# Designing an antibody Fv against a TusA family sulfurtransferase

The target, a TusA family protein from an Acetobacteraceae bacterium: MLSFMPHHTPKNIPTAFLDARKLRCPMPSVHLRMKLDHLVPGQTLEMLGCGETALSNAKTLLAMLHYPAPETLSHDTKTDEWKILIPAKRA

The starting Fv: VH: EVKLVESGGGLVQPGGSLRLSCATSGFTFGYYLHAWVRQPPGKALEWLAFILVIGDTSTTDYSASVKGRFTISRDNSQSILYLQMNTLRAEDSATYYCARGTPTPPFFAYWGQGTLVTVSA VL: QVLMTQTPLSLPVSLGDQASISCRSSQSLDDEIGLALLEWYLQKPGQSPKLLIYKASERFSGVPDRFSGSGSGTDFTLKISRVEAEDLGVYYCFQAAGDGPTFGGGTKLEIK

A model of the two together, with the target as the first chain:
């Protein structure tokens, strides 16, 4: 499967992962920024979190840093848990 | 350069209220973390509150010791950070510092000089 | 809450000595990529705290190279290779990795 990843995951670079569900504001945004700063060029990131505030902050931070809008992979309305895919920042 | 100046400290009775201000200058608009930290005389530093600003949005968090009694806020047009302190107790007597960083380490790169709050009958 | 325990509480030294200050946390301070969210501050008498070290080992701008930080996980150390008079004061460790940030109780560096 890694040999063909259309436009989300570059060849031979696994998607990074951040689980921020147990972090309190502002720590999801802090950890997101630090994770983004350590991605290799072309690497995508899956982020797992809780609540609308953390999601809104994540989207706002990504826009400010000129990332493409993240794709919502899931959003469980019962637990308010969400997962997003953050595309690679263009070179 | 980033500068922080606290004001509004003073003597207040138990159960009273006080609002502290932190005037800020020289910081970058739209992406920062501000905090209030206190230090009782002769005691250790204690974090009280964060305000995270990303663009036009802000969110806050509080230590358990002050949650429900203290409120951190800001005035974008004047670059002022506030700490509203209600239901003050003797154990709230301390020097109060504001501090600033970004939402990445280091978290407290810049500190004000502090303002003294004394809660006494 | 993450408990931060500093030792010793007081560290008497002579000028020119090497000093070593310990900070232990009740939980790992490493993030998911292995970076430790541990900072060191110095508060000189009558002054505001000043940042020395962040990410456990990174010196802040203007901090002399006689200061070094090390450690990961739950055990962290600040070393001063040759203590000068301007280094006297109270040293605090600080974490922002867990549920709410906390400071250590402080270590007073003072002349014998």
């Amino acid at each position: 499967m890694l040999s063909f990843m259309p436009h989300h995951t570059p060849k031979n670079i696994p998607t990074a992962f951040l689980d921020a569900r147990k972090l309190r504001c502002p720590m999801p945004s802090v950890h997101l920024r630090m994770k983004l700063d350590h991605l290799v060029p072309g690497q995508t990131l899956e982020m797992l979190g809780c609540g609308e505030t953390a999601l809104s902050n994540a989207k706002t931070l990504l826009a400010m840093l000129h990332y493409p809008a993240p794709e919502t992979l899931s959003h469980d309305t019962k637990t308010d848990e969400w997962k997003i895919l953050i595309p690679a920042k263009r070179a | 350069e980033v500068k922080l100046v606290e004001s509004g400290g003073g003597l207040v009775q138990p159960g009273g209220s006080l609002r502290l201000s932190c005037a800020t200058s020289g910081f970058t608009f739209g992406y920062y973390l501000h905090a209030w930290v206190r230090q009782p005389p002769g005691k250790a530093l204690e974090w009280l509150a964060f305000i995270l600003v990303i663009g036009d949005t802000s969110t806050t968090d509080y230590s358990a010791s002050v949650k429900g009694r203290f409120t951190i806020s800001r005035d974008n047009s004047q670059s002022i950070l506030y700490l509203q302190m209600n239901t003050l107790r003797a154990e709230d007597s301390a020097t109060y510092y504001c501090a600033r960083g970004t939402p990445t380490p280091p978290f407290f790169a810049y500190w004000g000089q502090g303002t003294l709050v004394t809660v006494s009958a | 809450q993450v408990l931060m325990t500093q030792t010793p509480l007081s560290l008497p030294v002579s000028l020119g000595d090497q000093a070593s200050i310990s900070c232990r946390s009740s939980q790992s301070l490493d993030d998911e990529i292995g970076l430790a969210l541990l900072e060191w501050y110095l508060q000189k008498p009558g002054q505001s705290p000043k940042l020395l070290i962040y990410k456990a080992s990174e010196r802040f701008s203007g901090v002399p190279d006689r200061f070094s930080g090390s450690g990961s996980g739950t055990d962290f150390t600040l070393k001063i290779s040759r203590v000068e008079a301007e280094d006297l004061g109270v040293y605090y460790c600080f974490q922002a990795a867990g549920d709410g940030p906390t400071f250590g109780g402080g270590t007073k560096l003072e002349i014998k």

The site combines a loop, L23 to P26, with helical stretches from M27 to H38 and from T53 to L65. Binder residues carry H: or L: for the heavy or light chain, and unprefixed residues are the target's. Numbering is sequential along each chain and follows no antibody scheme.

All structures here are computed, and each substitution's effect is inferred from the predicted interface, never measured. Each mutant is built on, and compared with, the best design so far, called the template.

## CDR-L1 and CDR-H2

Mutant 1 combines L:D31Y and L:E32D. L:D31 grazes H31 and M34, while L:E32 rests on L18 and hydrogen-bonds to the D19 backbone. Is this pair expected to enhance or reduce affinity?

Result: Expected to reduce it. No reliable pose emerges. The shorter aspartate may miss D19, or the tyrosine may crowd the helix.

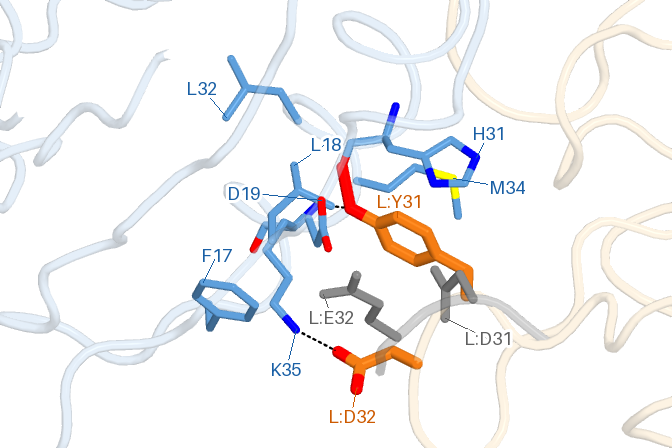
L:D31Y and L:E32D near L18, D19, H31 and M34, with old side chains gray, new ones orange and target residues blue. The close-ups each come from a single predicted structure, whose polar contacts are dashed; some don't hold up in repeat predictions, and the text doesn't count them.

Mutant 2 alters two phenylalanines: H:F50 lies against P26, and H:F107 against V30. Say we engineer in H:F50G and H:F107Y. Gain, loss, or no real change in predicted binding?

Result: A large predicted loss, with no dependable pose. Glycine probably leaves a cavity beside P26, though the added tyrosine hydroxyl could also be costly.

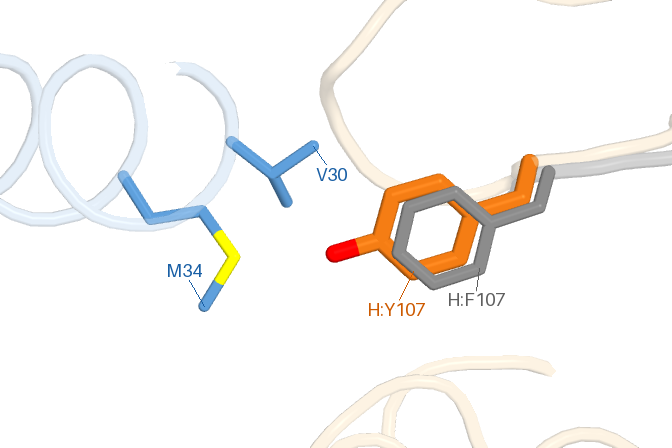
H:F107Y near V30 and M34, with the mutant laid onto the template's pose.

Mutant 3 carries H:F50L and H:I54L. H:F50 touches P26, and H:I54 lies on T60, L61 and M64. Do these substitutions hurt predicted binding?

Result: No, they help, and this becomes the template. H:L50 keeps P26, H:L54 adds N57, and H:L33 shifts from P26 to V30. Both positions stay hydrophobic, so shape is the likely explanation.

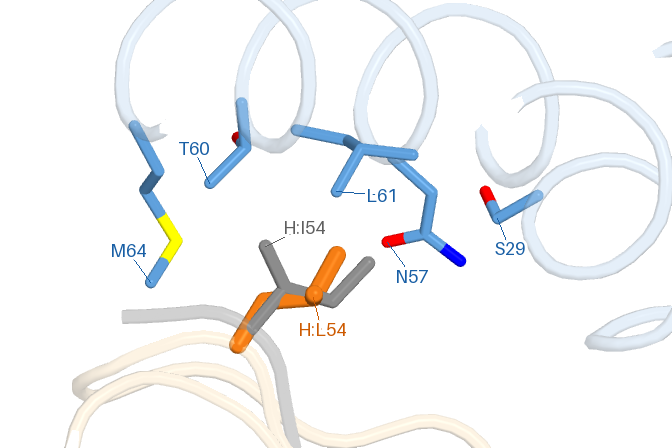
H:I54L beside N57, T60, L61 and M64.

Mutant 4 is L:L37F, at a leucine that now touches only M34. Is it expected to enhance or reduce affinity?

Result: Expected to enhance it, so it joins the template. The ring reaches both H31 and M34, while L:L35 picks up M34 and H:T104 hydrogen-bonds to D37. A broad aromatic face plausibly suits the neighboring histidine and methionine.

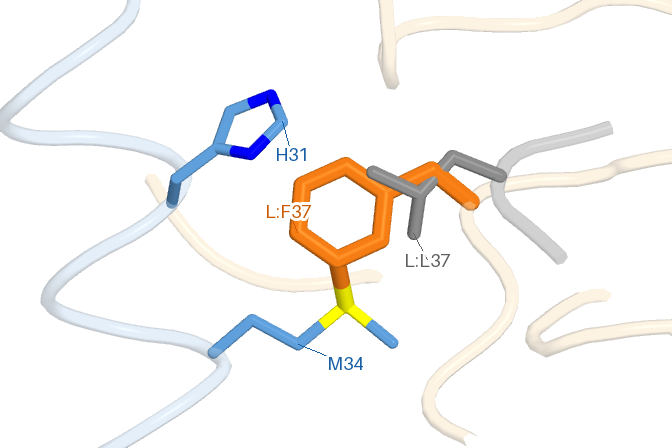
L:L37F against H31 and M34.

## The helical face

Mutant 5 brings H:Y31F, H:L54I and H:P103F. H:Y31 hydrogen-bonds to R33 and touches M64 and L65, H:L54 spans N57, T60, L61 and M64, and H:P103 meets V30. Gain, loss, or no real change in predicted binding?

Result: A predicted loss. H:F103 spreads over S29, V30, R33 and L61, but H:F31 lacks the hydrogen-bonding hydroxyl and H:I54 misses M64. Those losses may outweigh the new packing.

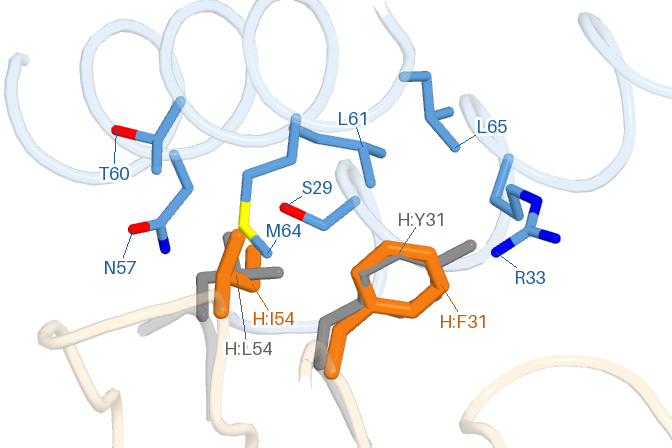
H:L54I and H:Y31F near R33, N57, T60, L61, M64 and L65.

Mutant 6 combines H:G30S, H:L33R and H:G55M. Both glycines skim M64, and H:L33 sits on V30. Does this hurt predicted binding?

Result: Yes, badly, and the model cannot place the binder with confidence. A charge against valine is one suspect, but replacing glycines can also strain a loop.

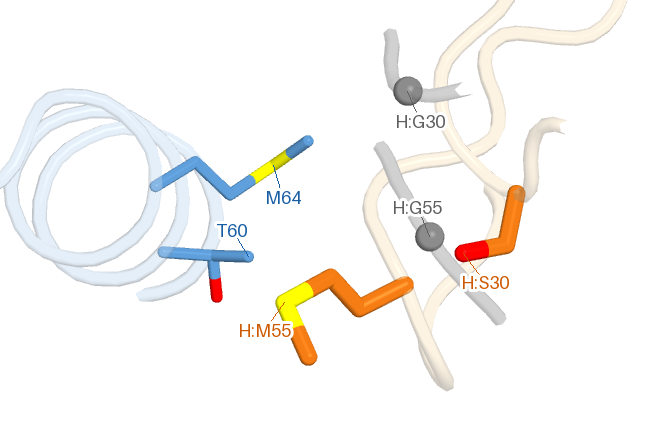
H:G55M and H:G30S near T60 and M64.

Mutant 7 pairs H:G55S, at the fringe of M64, with L:A97L, whose backbone hydrogen-bonds to H31. Is it expected to enhance or reduce affinity?

Result: Expected to reduce it. H:S55 still only skims M64. L:L97 keeps the hydrogen bond and adds packing on H31 and M34, but L:L35 loses M34 and H:T104 loses D37. The extra bulk may displace its neighbors.

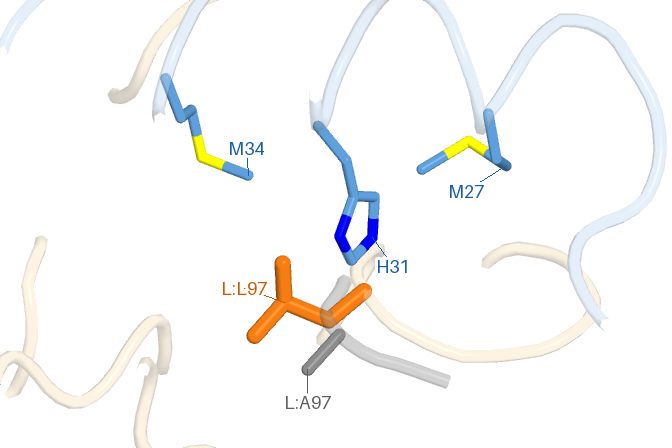
L:A97L beside M27, H31 and M34.

## Around R24, P26 and V30

Mutant 8 is H:L50F, restoring the original ring where leucine contacts P26. Gain, loss, or no real change in predicted binding?

Result: A predicted loss. The ring touches P26 and M27, but H:L33 leaves V30, H:L54 leaves L61 and H:Y31 leaves L65. It seems to shift the heavy chain's seating, which suggests that H:F50L contributes to mutant 3's gain.

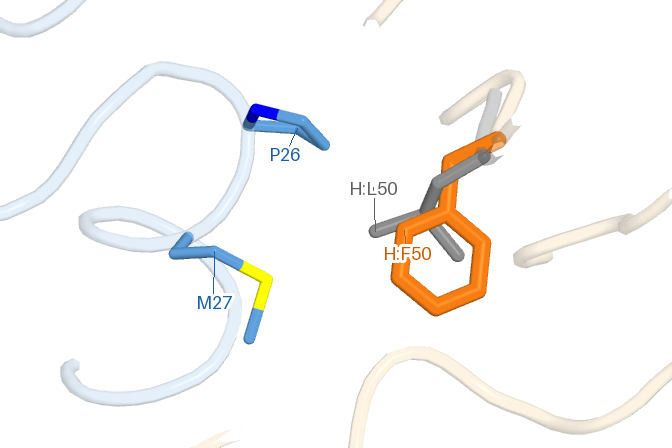
H:L50F beside P26 and M27.

Mutant 9 makes H:L33R alone, replacing the leucine on V30. Does it hurt predicted binding?

Result: Yes, severely, leaving no credible pose. Valine offers a buried charge no partner, which is the likely problem. This substitution could by itself account for mutant 6.

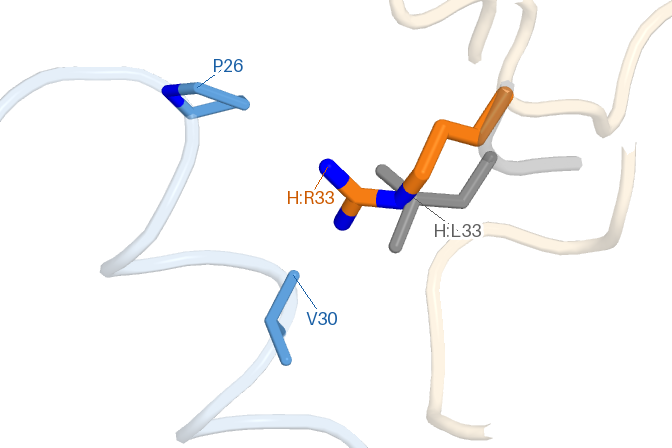
H:L33R near P26 and V30.

Mutant 10 joins H:P103I, at the proline on V30, with L:G100W, at a glycine that brushes R24. Is it expected to enhance or reduce affinity?

Result: Expected to do neither, so the template stays. H:I103 reaches R33 and L61, and L:W100 lies against R24. However, the L:D99 salt bridge to R24 and the H:Y31 hydrogen bond to R33 disappear, so gains and losses may cancel.

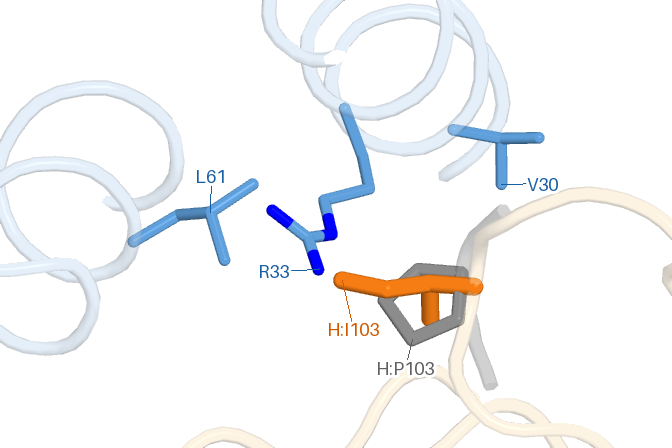
H:P103I among V30, R33 and L61.

Mutant 11 carries H:L50R and H:F107T, replacing the residues on P26 and V30 respectively. Gain, loss, or no real change in predicted binding?

Result: A predicted loss. H:R50 touches P26 and M27 but brings its positive charge close to R24, and H:T107 makes no lasting contact. Repulsion and lost packing may both contribute.

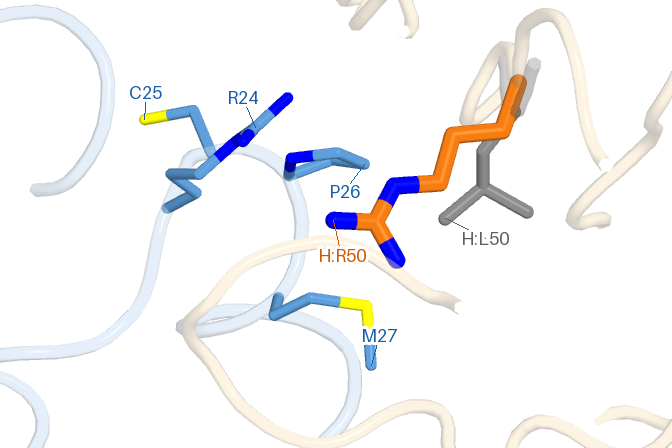
H:L50R beside R24, C25, P26 and M27.

Mutant 12 combines H:L50K, again at P26, with L:D99Q, at an aspartate salt-bridged to R24. Does this hurt predicted binding?

Result: Yes, greatly, and no trustworthy pose remains. Adding a positive charge while removing a negative one probably makes the binder less hospitable to R24, though their shares cannot be separated.

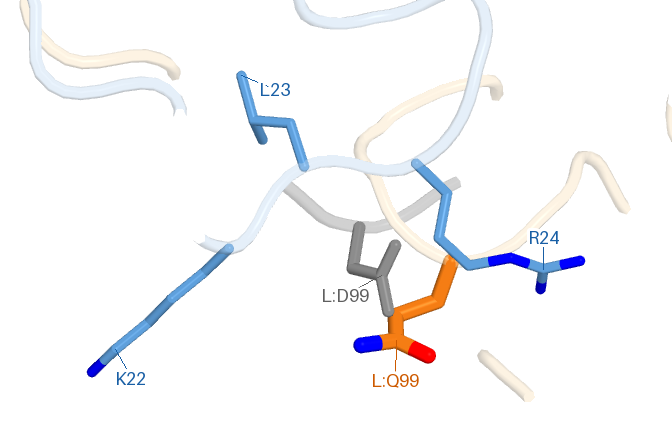
L:D99Q near K22, L23 and R24.

Mutant 13 is H:L52D, at another leucine resting on P26. Is it expected to enhance or reduce affinity?

Result: Expected to reduce it sharply, with the binder's placement now uncertain. A carboxylate likely pays to shed its water and gets nothing back from the proline ring.

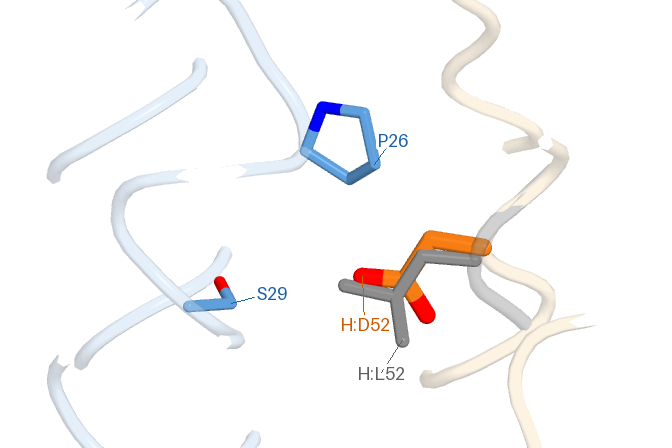
H:L52D near P26 and S29.

## The helices and the loops that flank them

Mutant 14 pairs H:L54S, at the leucine spanning N57, T60, L61 and M64, with L:G98V, at a glycine grazing L23. Gain, loss, or no real change in predicted binding?

Result: A large predicted loss. H:S54 retains only T60, and L:V98 has no stable contact. Serine is probably too small and polar for this patch, although valine may also distort CDR-L3.

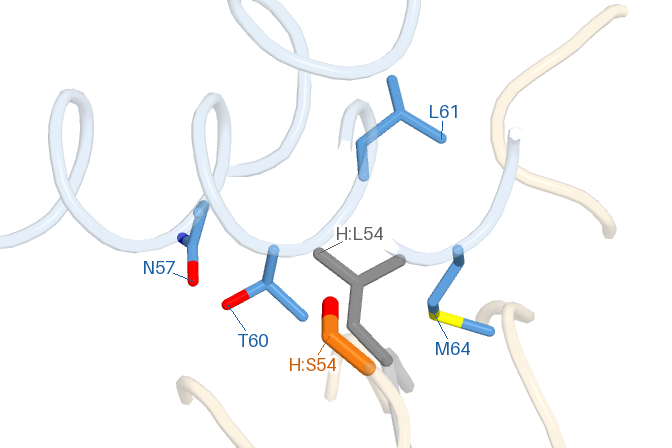
H:L54S facing N57, T60, L61 and M64.

Mutant 15 brings H:P103I, H:P105T and L:L35K. The prolines touch V30 and M34 respectively, and L:L35 touches M34 and H38. Does this hurt predicted binding?

Result: No, it helps, and all three enter the template. H:I103 reaches R33 and L61, H:T105 keeps M34, and L:K35 lets go of the target. H:Y31 loses its hydrogen bond to R33, but CDR-L1 gains packing: L:I33 on H31, L:A36 on M34 and L:F37 on V30. The loops may settle better together, though no single substitution can be credited.

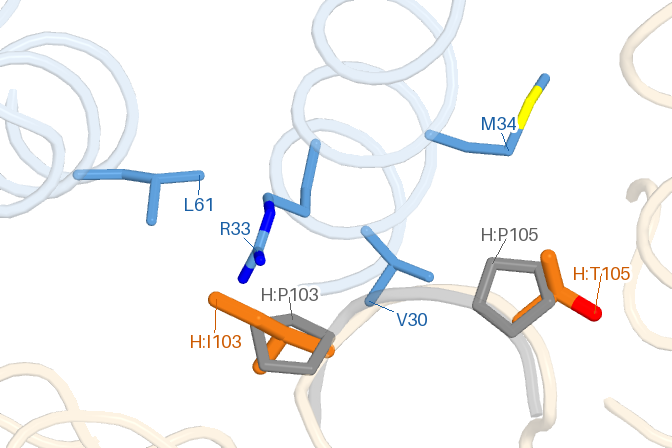
H:P103I and H:P105T along V30, R33, M34 and L61.

Mutant 16 combines H:Y31G, H:L50F and L:I33V. H:Y31 covers M64 and L65, H:L50 meets P26, and L:I33 lies on H31 and M34. Is it expected to enhance or reduce affinity?

Result: Expected to reduce it. H:G31 scarcely reaches M64, H:F50 keeps P26, and L:V33 trades H31 for H38. H:L54 also loses L61 and M64, so weaker coverage of that helix is a plausible cause.

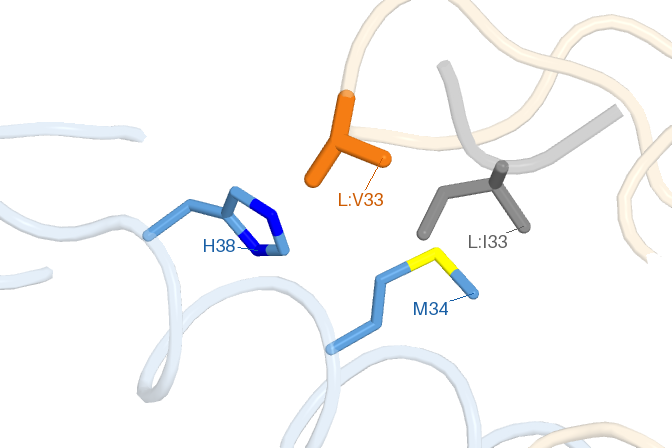
L:I33V near M34 and H38, with the template laid onto the mutant's pose.

Mutant 17 is H:F107P, at a phenylalanine that now only brushes M27 and V30. Gain, loss, or no real change in predicted binding?

Result: A predicted loss. The proline makes no persistent contact, and although H:T105 gains V30 and R33, the CDR-L1 packing added in mutant 15 vanishes. The ring may support neighboring loops, or proline may reshape CDR-H3.

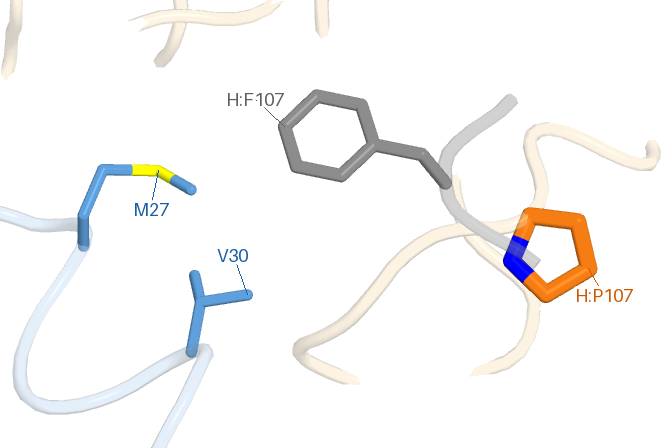
H:F107P near M27 and V30.

Mutant 18 carries H:G30V, L:I33K and L:K55R. H:G30 skims M64, L:I33 lies on H31 and M34, and L:K55 hydrogen-bonds to H38. Does this hurt predicted binding?

Result: Yes, substantially. Neither H:V30 nor L:K33 holds a contact, and L:R55 touches H38 without the hydrogen bond. Lysine probably suits the M34 patch poorly, especially with the target's K35 nearby, but the other substitutions may share the cost.

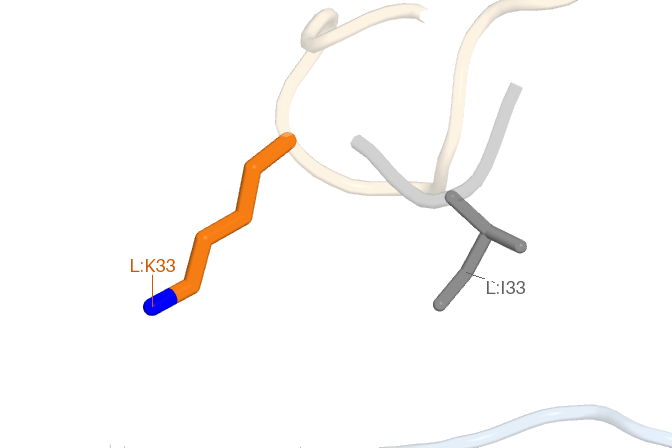
L:I33K, with the template laid onto the mutant's pose and no target residue close enough to be drawn.

## What the target asks of a binder

The best design is mutant 15: VH: EVKLVESGGGLVQPGGSLRLSCATSGFTFGYYLHAWVRQPPGKALEWLALILVLGDTSTTDYSASVKGRFTISRDNSQSILYLQMNTLRAEDSATYYCARGTITTPFFAYWGQGTLVTVSA VL: QVLMTQTPLSLPVSLGDQASISCRSSQSLDDEIGKAFLEWYLQKPGQSPKLLIYKASERFSGVPDRFSGSGSGTDFTLKISRVEAEDLGVYYCFQAAGDGPTFGGGTKLEIK

It carries H:F50L, H:I54L, H:P103I, H:P105T, L:L35K and L:L37F. Its interface is modelled with confidence, and its predicted binding is far better than that of the starting Fv.

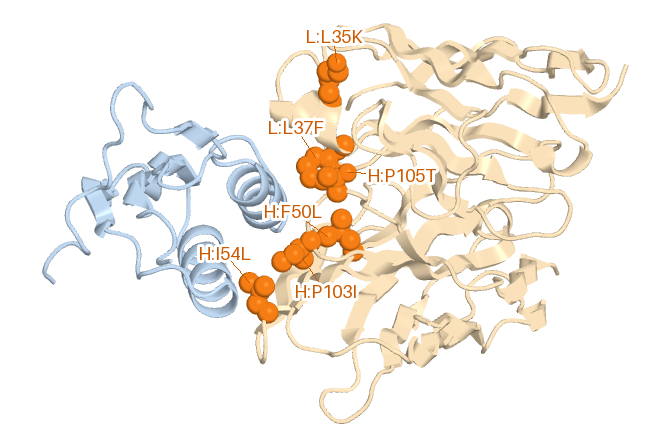
The whole final complex, with the target pale blue, the binder pale orange and side chains that differ from the start as orange spheres.

The predictions favor a well-fitted hydrophobic center, with leucines at H:50 and H:52 on P26 and at H:33 on V30. H:L54 and H:Y31 cover the helix from N57 to L65, and the favored CDR-H3 sets H:I103 against R33 and L61 and H:T105 against M34. On the light chain, the H31 and M34 face prefers aromatic L:F37 with aliphatic L:I33 alongside. Charged partners sit at the rim in the final model: H:D61 with R24, L:E32 with K35, and L:K55 hydrogen-bonded to H38.

The predictions disfavor charges facing P26 or V30, most clearly at H:33 and H:52, and proline in place of H:F107. Less certainly, since these changes come in combinations, they argue against positive charge near R24 and against shrinking H:Y31 or H:L54. Extra bulk appears to pay only when the neighboring contacts can accommodate it.